Side-chain requirements for a minibinder against an Undibacterium polyketide cyclase

A site that places exposed hydrocarbon beside positive charge poses two chemical problems at once: nonpolar groups favor burial, whereas charged groups resist losing their water. The polyketide cyclase from Undibacterium presents such a site, a helical patch rich in leucine and isoleucine and bordered by arginines.

Target sequence: MATHIYNAIEIQRPVRQVFDYACSPTHWPDWHPPSLKLYMDHAGIATSGTRFEEDVRAGGRTGHLVWTVTECQDLQRWTGQATVDNGARLTVSYQFSAAPAGTLFERHLHYDLPNPLLNILNFLILRRRIAEESALSLRQLQAVLEAG

Starting binder sequence: MLPYEISAEIYKASDDVTGLDLSIDSRDGSDNFTLTVEIDKGDRAKITLRNADGSLRPLEDFEKFMRDNPDAADEVDRIIDEFSEEFNRLLHQ

Computed backbone of the complex, before any changes:
Amino acid sequence: MATHIYNAIEIQRPVRQVFDYACSPTHWPDWHPPSLKLYMDHAGIATSGTRFEEDVRAGGRTGHLVWTVTECQDLQRWTGQATVDNGARLTVSYQFSAAPAGTLFERHLHYDLPNPLLNILNFLILRRRIAEESALSLRQLQAVLEAG
Amino acid sequence: MLPYEISAEIYKASDDVTGLDLSIDSRDGSDNFTLTVEIDKGDRAKITLRNADGSLRPLEDFEKFMRDNPDAADEVDRIIDEFSEEFNRLLHQ
């Protein structure tokens, strides 16, 4: 039982700046509230085949993620897949396109929980919490980029 | 101490169906209800919310309760997490 959460925001900055910042995971703790710490050998854009790790707190639950970047099309799309230490799996996809005032940034989160009872908890509680965190993330990304 | 007592019980409804009763009782006696989740071996779920007298309530009442009572929602999360491994074992035995 997969869950899909979609958010979009316009950011008044060139696509180059939005792409470079959002696709550099060492910056995620600056704007993505669930992201607590990144374990990555060096800063910069995580291109296809990059592996890294992350500590998160999402929906009130802590986890350790092992990421693999599966797609990185410069200025267009970025996709990462992760497994969580509790057995959950997730995919995050970013899409970037020009908008009249800057960049349209779109974020897709898909995740599966490891057993049916946790999926019911997700339906009742976690999905709402995670959706709220995801919407806040995009507002914070916008704020950080537009302040710079 | 939460203003609610929250408890749970796992049971077998049949060889193929495992259930969880999650009971929420206000300490002042003003409300109590039970969320029941039954899941079969095909991962089909039946979720009901009932008053203490057994009558059905709209599931929206539970969702509103969780929104309005975040500390209770955290406790529900912990309880479900504690029981999830045993629930899954019983479901697949």

All structures here are computed, and every verdict on binding is a prediction from a modelled interface, not a measurement.

The starting 93-residue binder lays its strands and two helices against target Pro116, Leu117, Ile120, Leu121, Leu124 and Ile125, while its aspartates pair with target Arg61 and Arg129. It serves as the initial running best, and each design is built on and compared with the running best at that point. All mutations are in the binder, and residues numbered above 100 are always the target's.

1. L35F+F87H scores below the starting binder. Originally, binder Leu35 grazes target Leu124 from a strand, and Phe87 in the binder's second helix rests on Leu117. The variant cannot be placed reliably. Polar histidine may suit that leucine poorly, but neither mutation is tested alone.

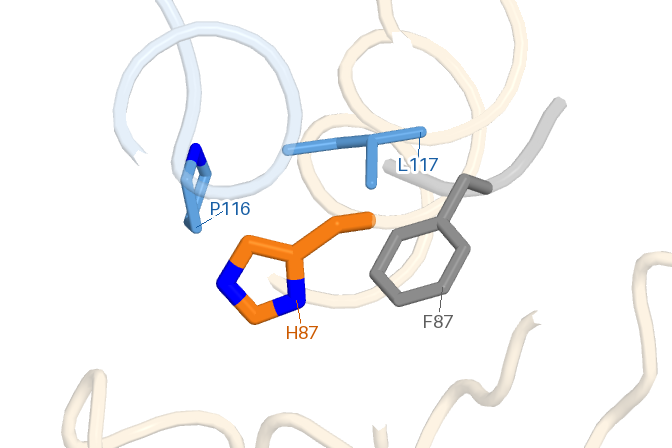
F87H laid onto the earlier pose near target Pro116 and Leu117, with the old side chain gray, the new one orange and target residues blue. In every panel, a dashed line is a polar contact in that particular model; the discussion ignores those that don't recur across predictions.

2. L91F lowers predicted affinity. Leu91, near the binder's C-terminus, only brushes target Pro116. No dependable pose emerges with phenylalanine, so the contacts leave the loss unexplained.

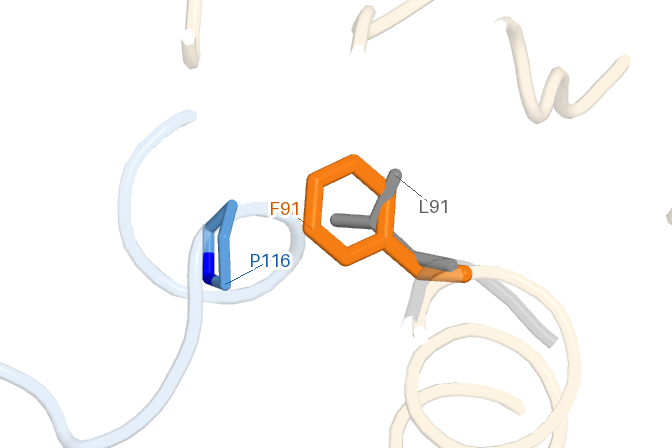
L91F superimposed on the earlier pose beside target Pro116.

3. V76P is predicted to be harmful. Binder Val76 has no stable contact with the target, and the variant's placement is uncertain. Proline lacks the amide hydrogen used in helical hydrogen bonding, so it probably disturbs the second helix.

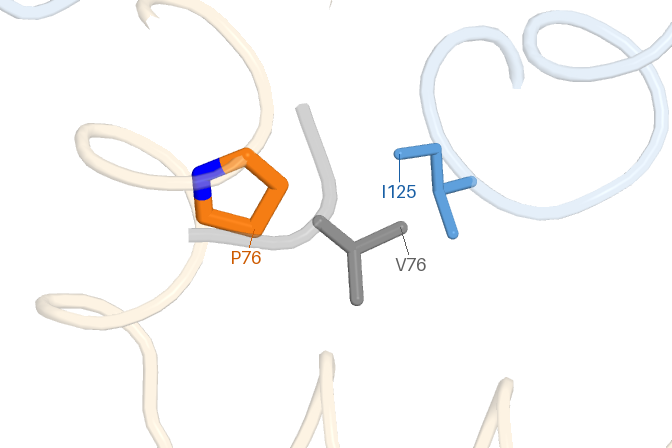
V76P shown with target Ile125.

4. With M66Q+A73M+F83H, predicted affinity is lower. Met66 in the binder's first helix originally lies against target Ile125, while in the second, Ala73 skims Ile125 and Arg129 and Phe83 skims Leu117. Making two hydrophobic residues polar may be costly, but without a trustworthy pose or separate variants the cause stays open.

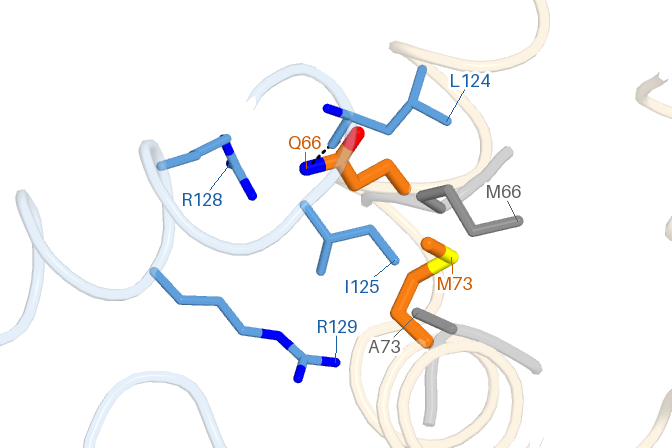
M66Q and A73M beside target Leu124, Ile125, Arg128 and Arg129.

5. R67W+S84Y is predicted to be damaging. Before mutation, binder Arg67 leans on target Arg128, and binder Ser84 lightly touches Asn115 and Leu117. Large rings at these helical positions could crowd the interface, although there is no reliable pose to confirm this.

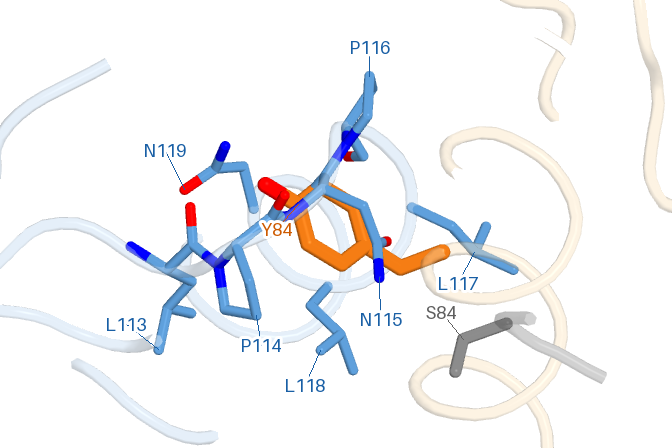
S84Y overlaid on the earlier pose near target Asn115, Pro116, Leu117 and Leu118.

6. R67D+N88S scores about level with the running best. Binder Asp67 forms a salt bridge with target Arg128, while shortening binder Asn88 removes faint contacts with Asn115 and Pro116. The effects may cancel or may both be small, and the starting binder is retained.

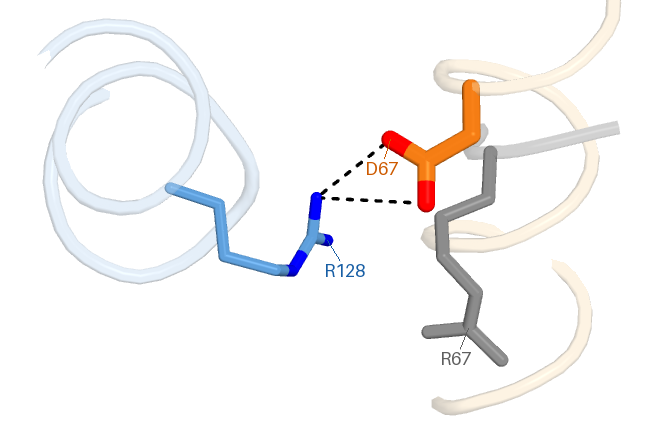
R67D next to target Arg128.

7. A73M alone gives far higher predicted affinity and becomes the running best. Where alanine scarcely reaches the target, binder Met73 fits against target Gly60, Arg61 and Ile125, plausibly filling vacant space. The surroundings adjust as well: binder Phe62 gains Ile125, binder Val76 gains Leu121, and binder Glu63 pairs with Arg128, although binder Asp74 and Asp81 lose their salt bridges. The loss in design 4 therefore appears to depend on its other mutations.

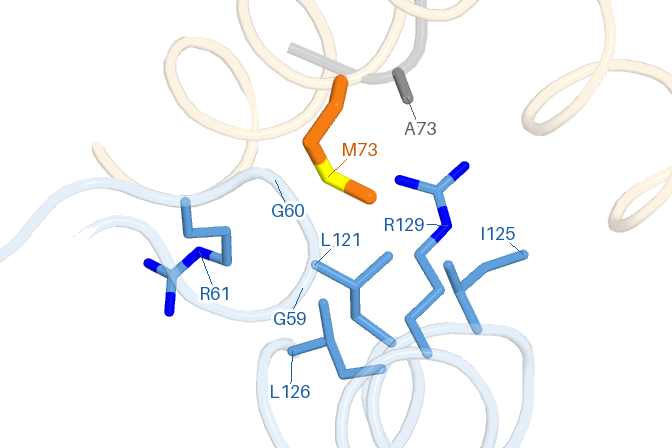
A73M, with the old binder laid onto the new pose, near target Gly60, Arg61, Ile125 and Arg129.

8. R67W+N88W leaves predicted affinity about the same and is not kept. The binder, however, sits differently. Its position 67 moves from beside the like-charged target Arg128 to the fringe of Pro114 and Pro116, and position 88 leaves Pro116 to lie on Ile125, Arg128 and Arg129. Similar outcomes can thus conceal different interfaces.

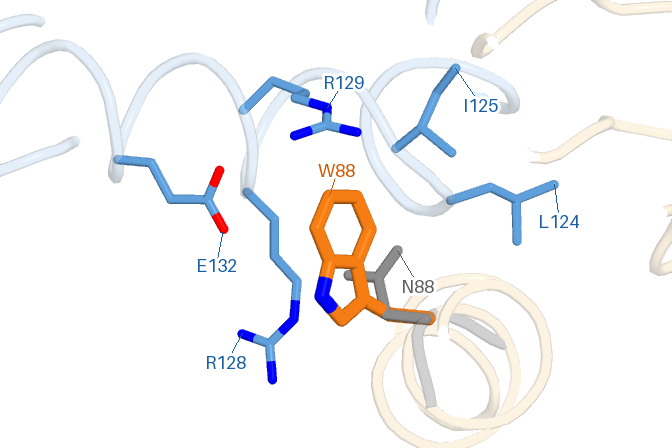
N88W, with the old binder placed on the new pose, near target Ile125, Arg128 and Arg129.

9. V37I+M66D is predicted to be advantageous and is carried forward. On the binder's third strand, Ile37 keeps valine's contact with target Ile120 and also reaches Leu117. Binder Asp66 still meets Ile125, but replaces a backbone hydrogen bond to Arg129 with salt bridges to Arg128 and Arg129. Either fuller packing or complementary charge could account for the gain. Meanwhile, binder Met73 withdraws from target Gly60 and Arg61.

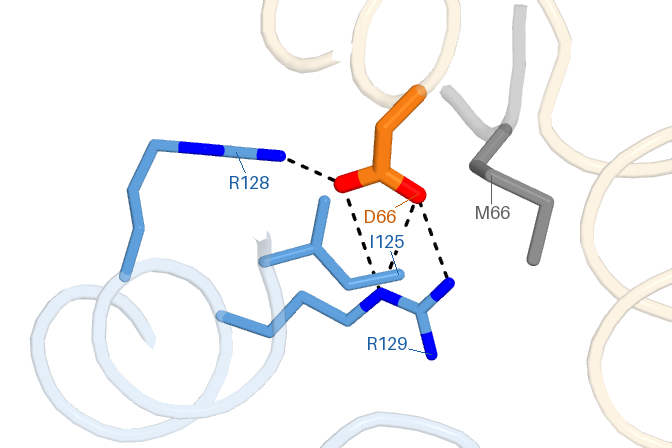
M66D with target Ile125, Arg128 and Arg129.

10. I47F+I80Y scores far below the running best. The partners are unchanged: target Ile120, Phe123 and Leu124 for binder strand position 47, and Leu117 and Leu121 for helical position 80. Contacts alone do not explain the drop, though rigid rings may fit poorly in spaces suited to isoleucine.

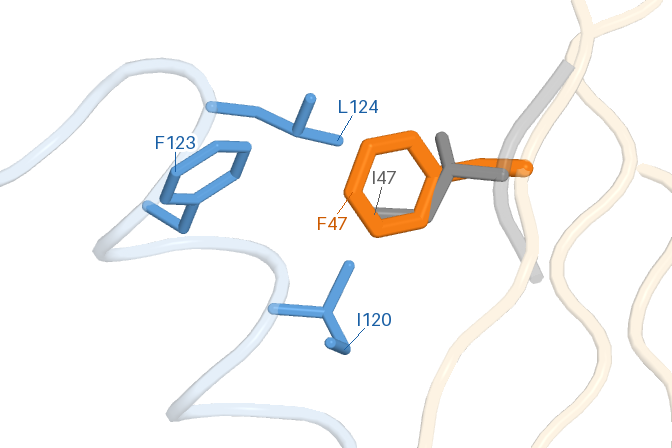
I47F beside target Ile120, Phe123 and Leu124.

11. M73A+D77A+D81E scores far above the running best and replaces it. In the binder's second helix, Ala77 gives up aspartate's salt bridges to target Arg61 and Arg129 and nestles against that same Arg61 and Leu121. Binder Glu81 preserves the bridge to target Arg61 while adding packing against it and Leu121. Binder Met73 is by now only in marginal contact, as is the alanine replacing it, so its removal may cost little. Closer packing plausibly outweighs the lost ion pairs, though no mutation is isolated.

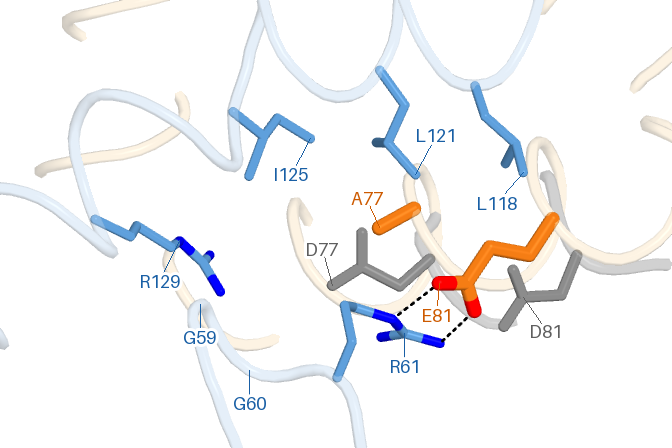
D77A and D81E near target Arg61, Leu121 and Arg129.

12. E63L+D74E+L91D is predicted to be severely damaging. Binder Glu63 lies along target Arg128, whereas leucine there merely grazes Leu124. Binder Glu74 keeps the bridge to Arg129 but trades a backbone hydrogen bond with target Arg61 for a salt bridge. Binder position 91 loses its slight touch on Pro116, and binder Arg67 parts from Glu132. The loss may reflect a disturbed network of charges.

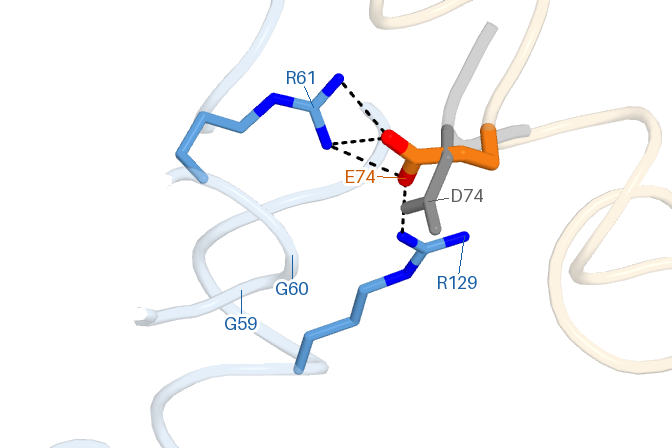
D74E with target Gly59, Gly60, Arg61 and Arg129.

13. L35V+D43F is predicted to be harmless, but brings no gain and is not retained. On the binder's strands, valine loosens the contact of position 35 with target Leu124, and Phe43 rests on Pro116 as aspartate does. Binder Leu91 also settles onto Pro116, perhaps offsetting the smaller valine.

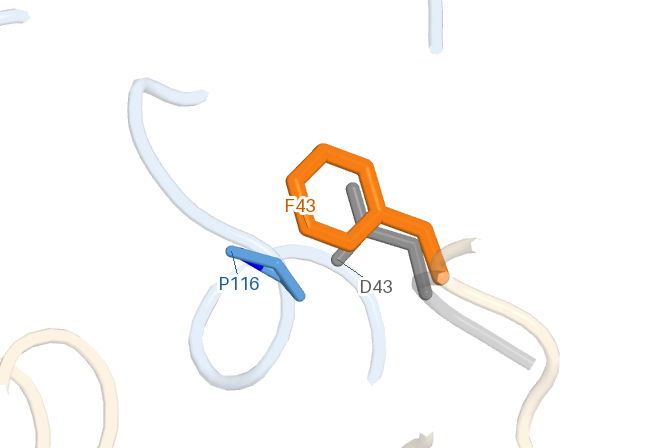
D43F next to target Pro116.

14. Predicted affinity is lower for D66N+D74E. Binder Asn66 hydrogen-bonds to the backbone of target Leu124 instead of bridging Arg128 and Arg129. Binder Glu74 meets target Gly59, abandoning aspartate's links to target Arg61 and Arg129. Since asparagine is close to aspartate in size, lost charge pairing is a likely cause, but both mutations remove some.

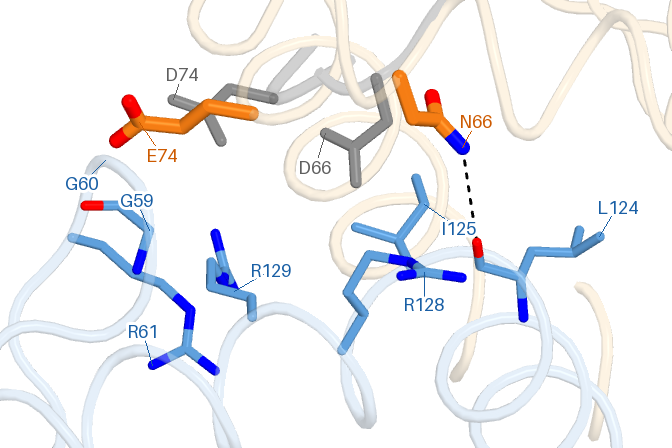
D66N and D74E among target Gly59, Arg61, Leu124, Arg128 and Arg129.

15. D66V+I80M+F83L scores below the running best. Binder Val66 touches target Ile125 but cannot pair with the arginines. Binder Met80 keeps isoleucine's partners, Leu117 and Leu121, and binder position 83 loses a weak contact with Leu117. The missing salt bridges again offer an explanation, alongside packing lost by binder Leu35, Phe62 and Glu63.

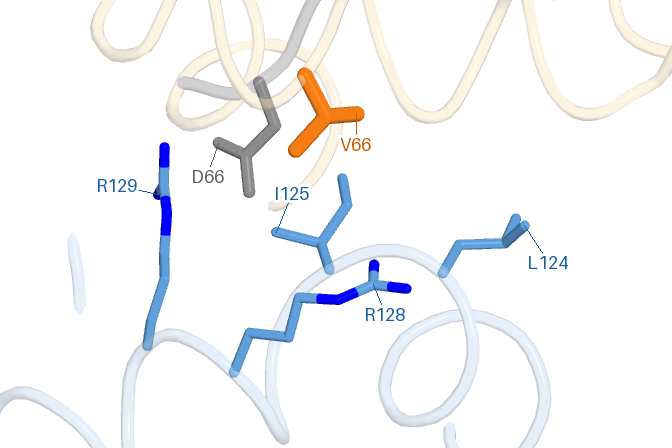
D66V near target Leu124, Ile125, Arg128 and Arg129.

16. For D66W+V76K, predicted affinity is far lower. No convincing pose is obtained. Tryptophan removes the carboxylate that pairs with target Arg128 and Arg129, and lysine replaces a valine at the edge of Ile125. Both make the binder more positive, which probably disfavors this arginine-rich site.

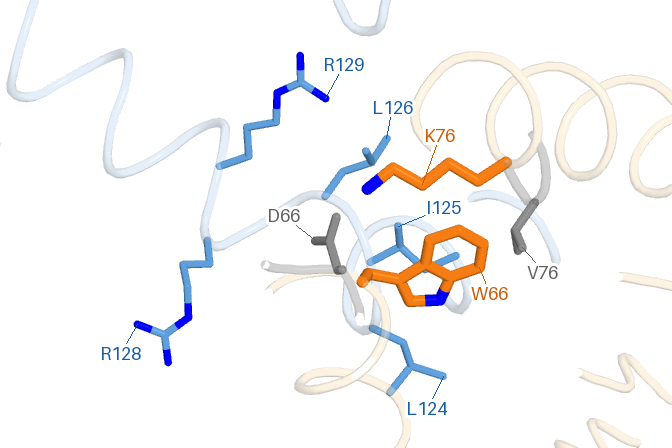
D66W and V76K with target Ile125, Arg128 and Arg129.

17. R67K is predicted to be tolerated, with little change, and is not adopted. Binder Lys67 still lies against target Arg128, but loses both arginine's close like-charge approach to it and the salt bridge with Glu132. Relief of repulsion may balance the lost attraction.

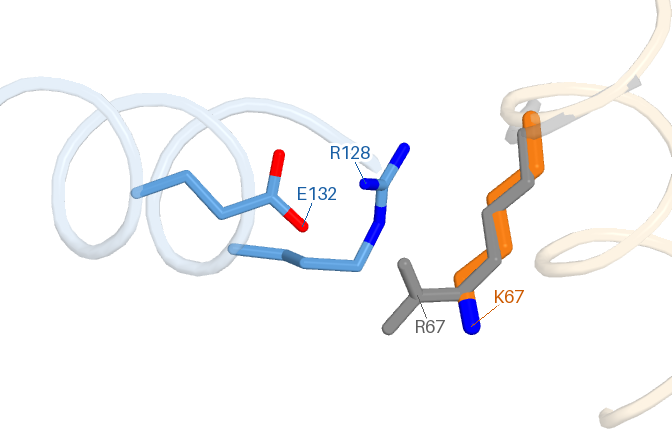
R67K beside target Arg128 and Glu132.

18. I37M scores on a par with the running best, which stands. Binder Met37 covers target Leu117 and Ile120 as isoleucine does, and binder Ile39 gains contact with Ile120. This strand position appears to accept either hydrophobic shape.

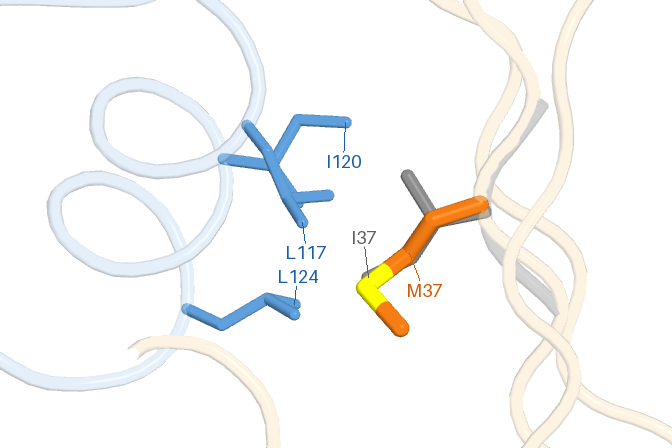
I37M near target Leu117, Ile120 and Leu124.

The best overall is design 11, which has a confidently modelled interface and far higher predicted affinity than the start. It differs from the start by V37I+M66D+D77A+D81E, position 73 having returned to alanine.

Final binder sequence: MLPYEISAEIYKASDDVTGLDLSIDSRDGSDNFTLTIEIDKGDRAKITLRNADGSLRPLEDFEKFDRDNPDAADEVARIIEEFSEEFNRLLHQ

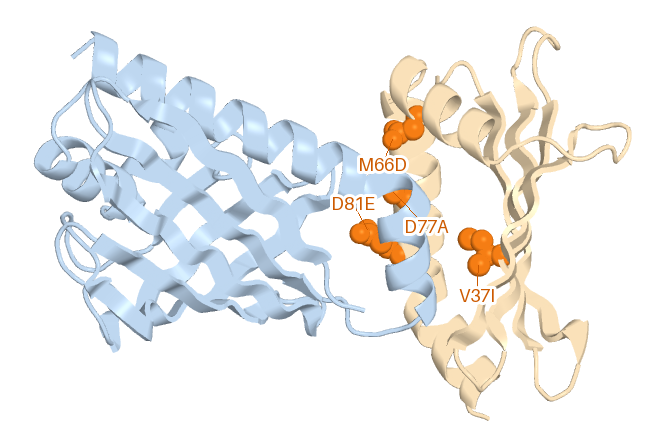
The whole final complex, with the target pale blue, the binder pale orange and side chains that differ from the start as orange spheres.

The predictions favor a hydrophobic center with acidic residues precisely placed around it. On the binder's strands, Leu35, Ile37, Ile39, Ala45 and Ile47 cover target Pro116, Leu117, Ile120, Phe123 and Leu124. From its helices, Leu59, Phe62, Ile80 and Phe87 reinforce that cover and extend it to Leu121 and Ile125. At the charged border, the favored binder has Asp66 facing Arg128 and Arg129, Asp74 facing Arg129, and a small Ala77 with a longer Glu81 against target Arg61 and Leu121. Methionine at binder position 73 is predicted to help in the starting context, but the best design does without it. Position 37 accepts isoleucine or methionine, and position 67 arginine or lysine.

The predictions disfavor proline at binder position 76 and phenylalanine at 91. On the weaker evidence of combined mutations, they also argue against removing the negative charge at 66, lengthening Asp74, placing aromatic rings at 47 and 80, introducing lysine at 76, or replacing the phenylalanines that face target Leu117 with histidine.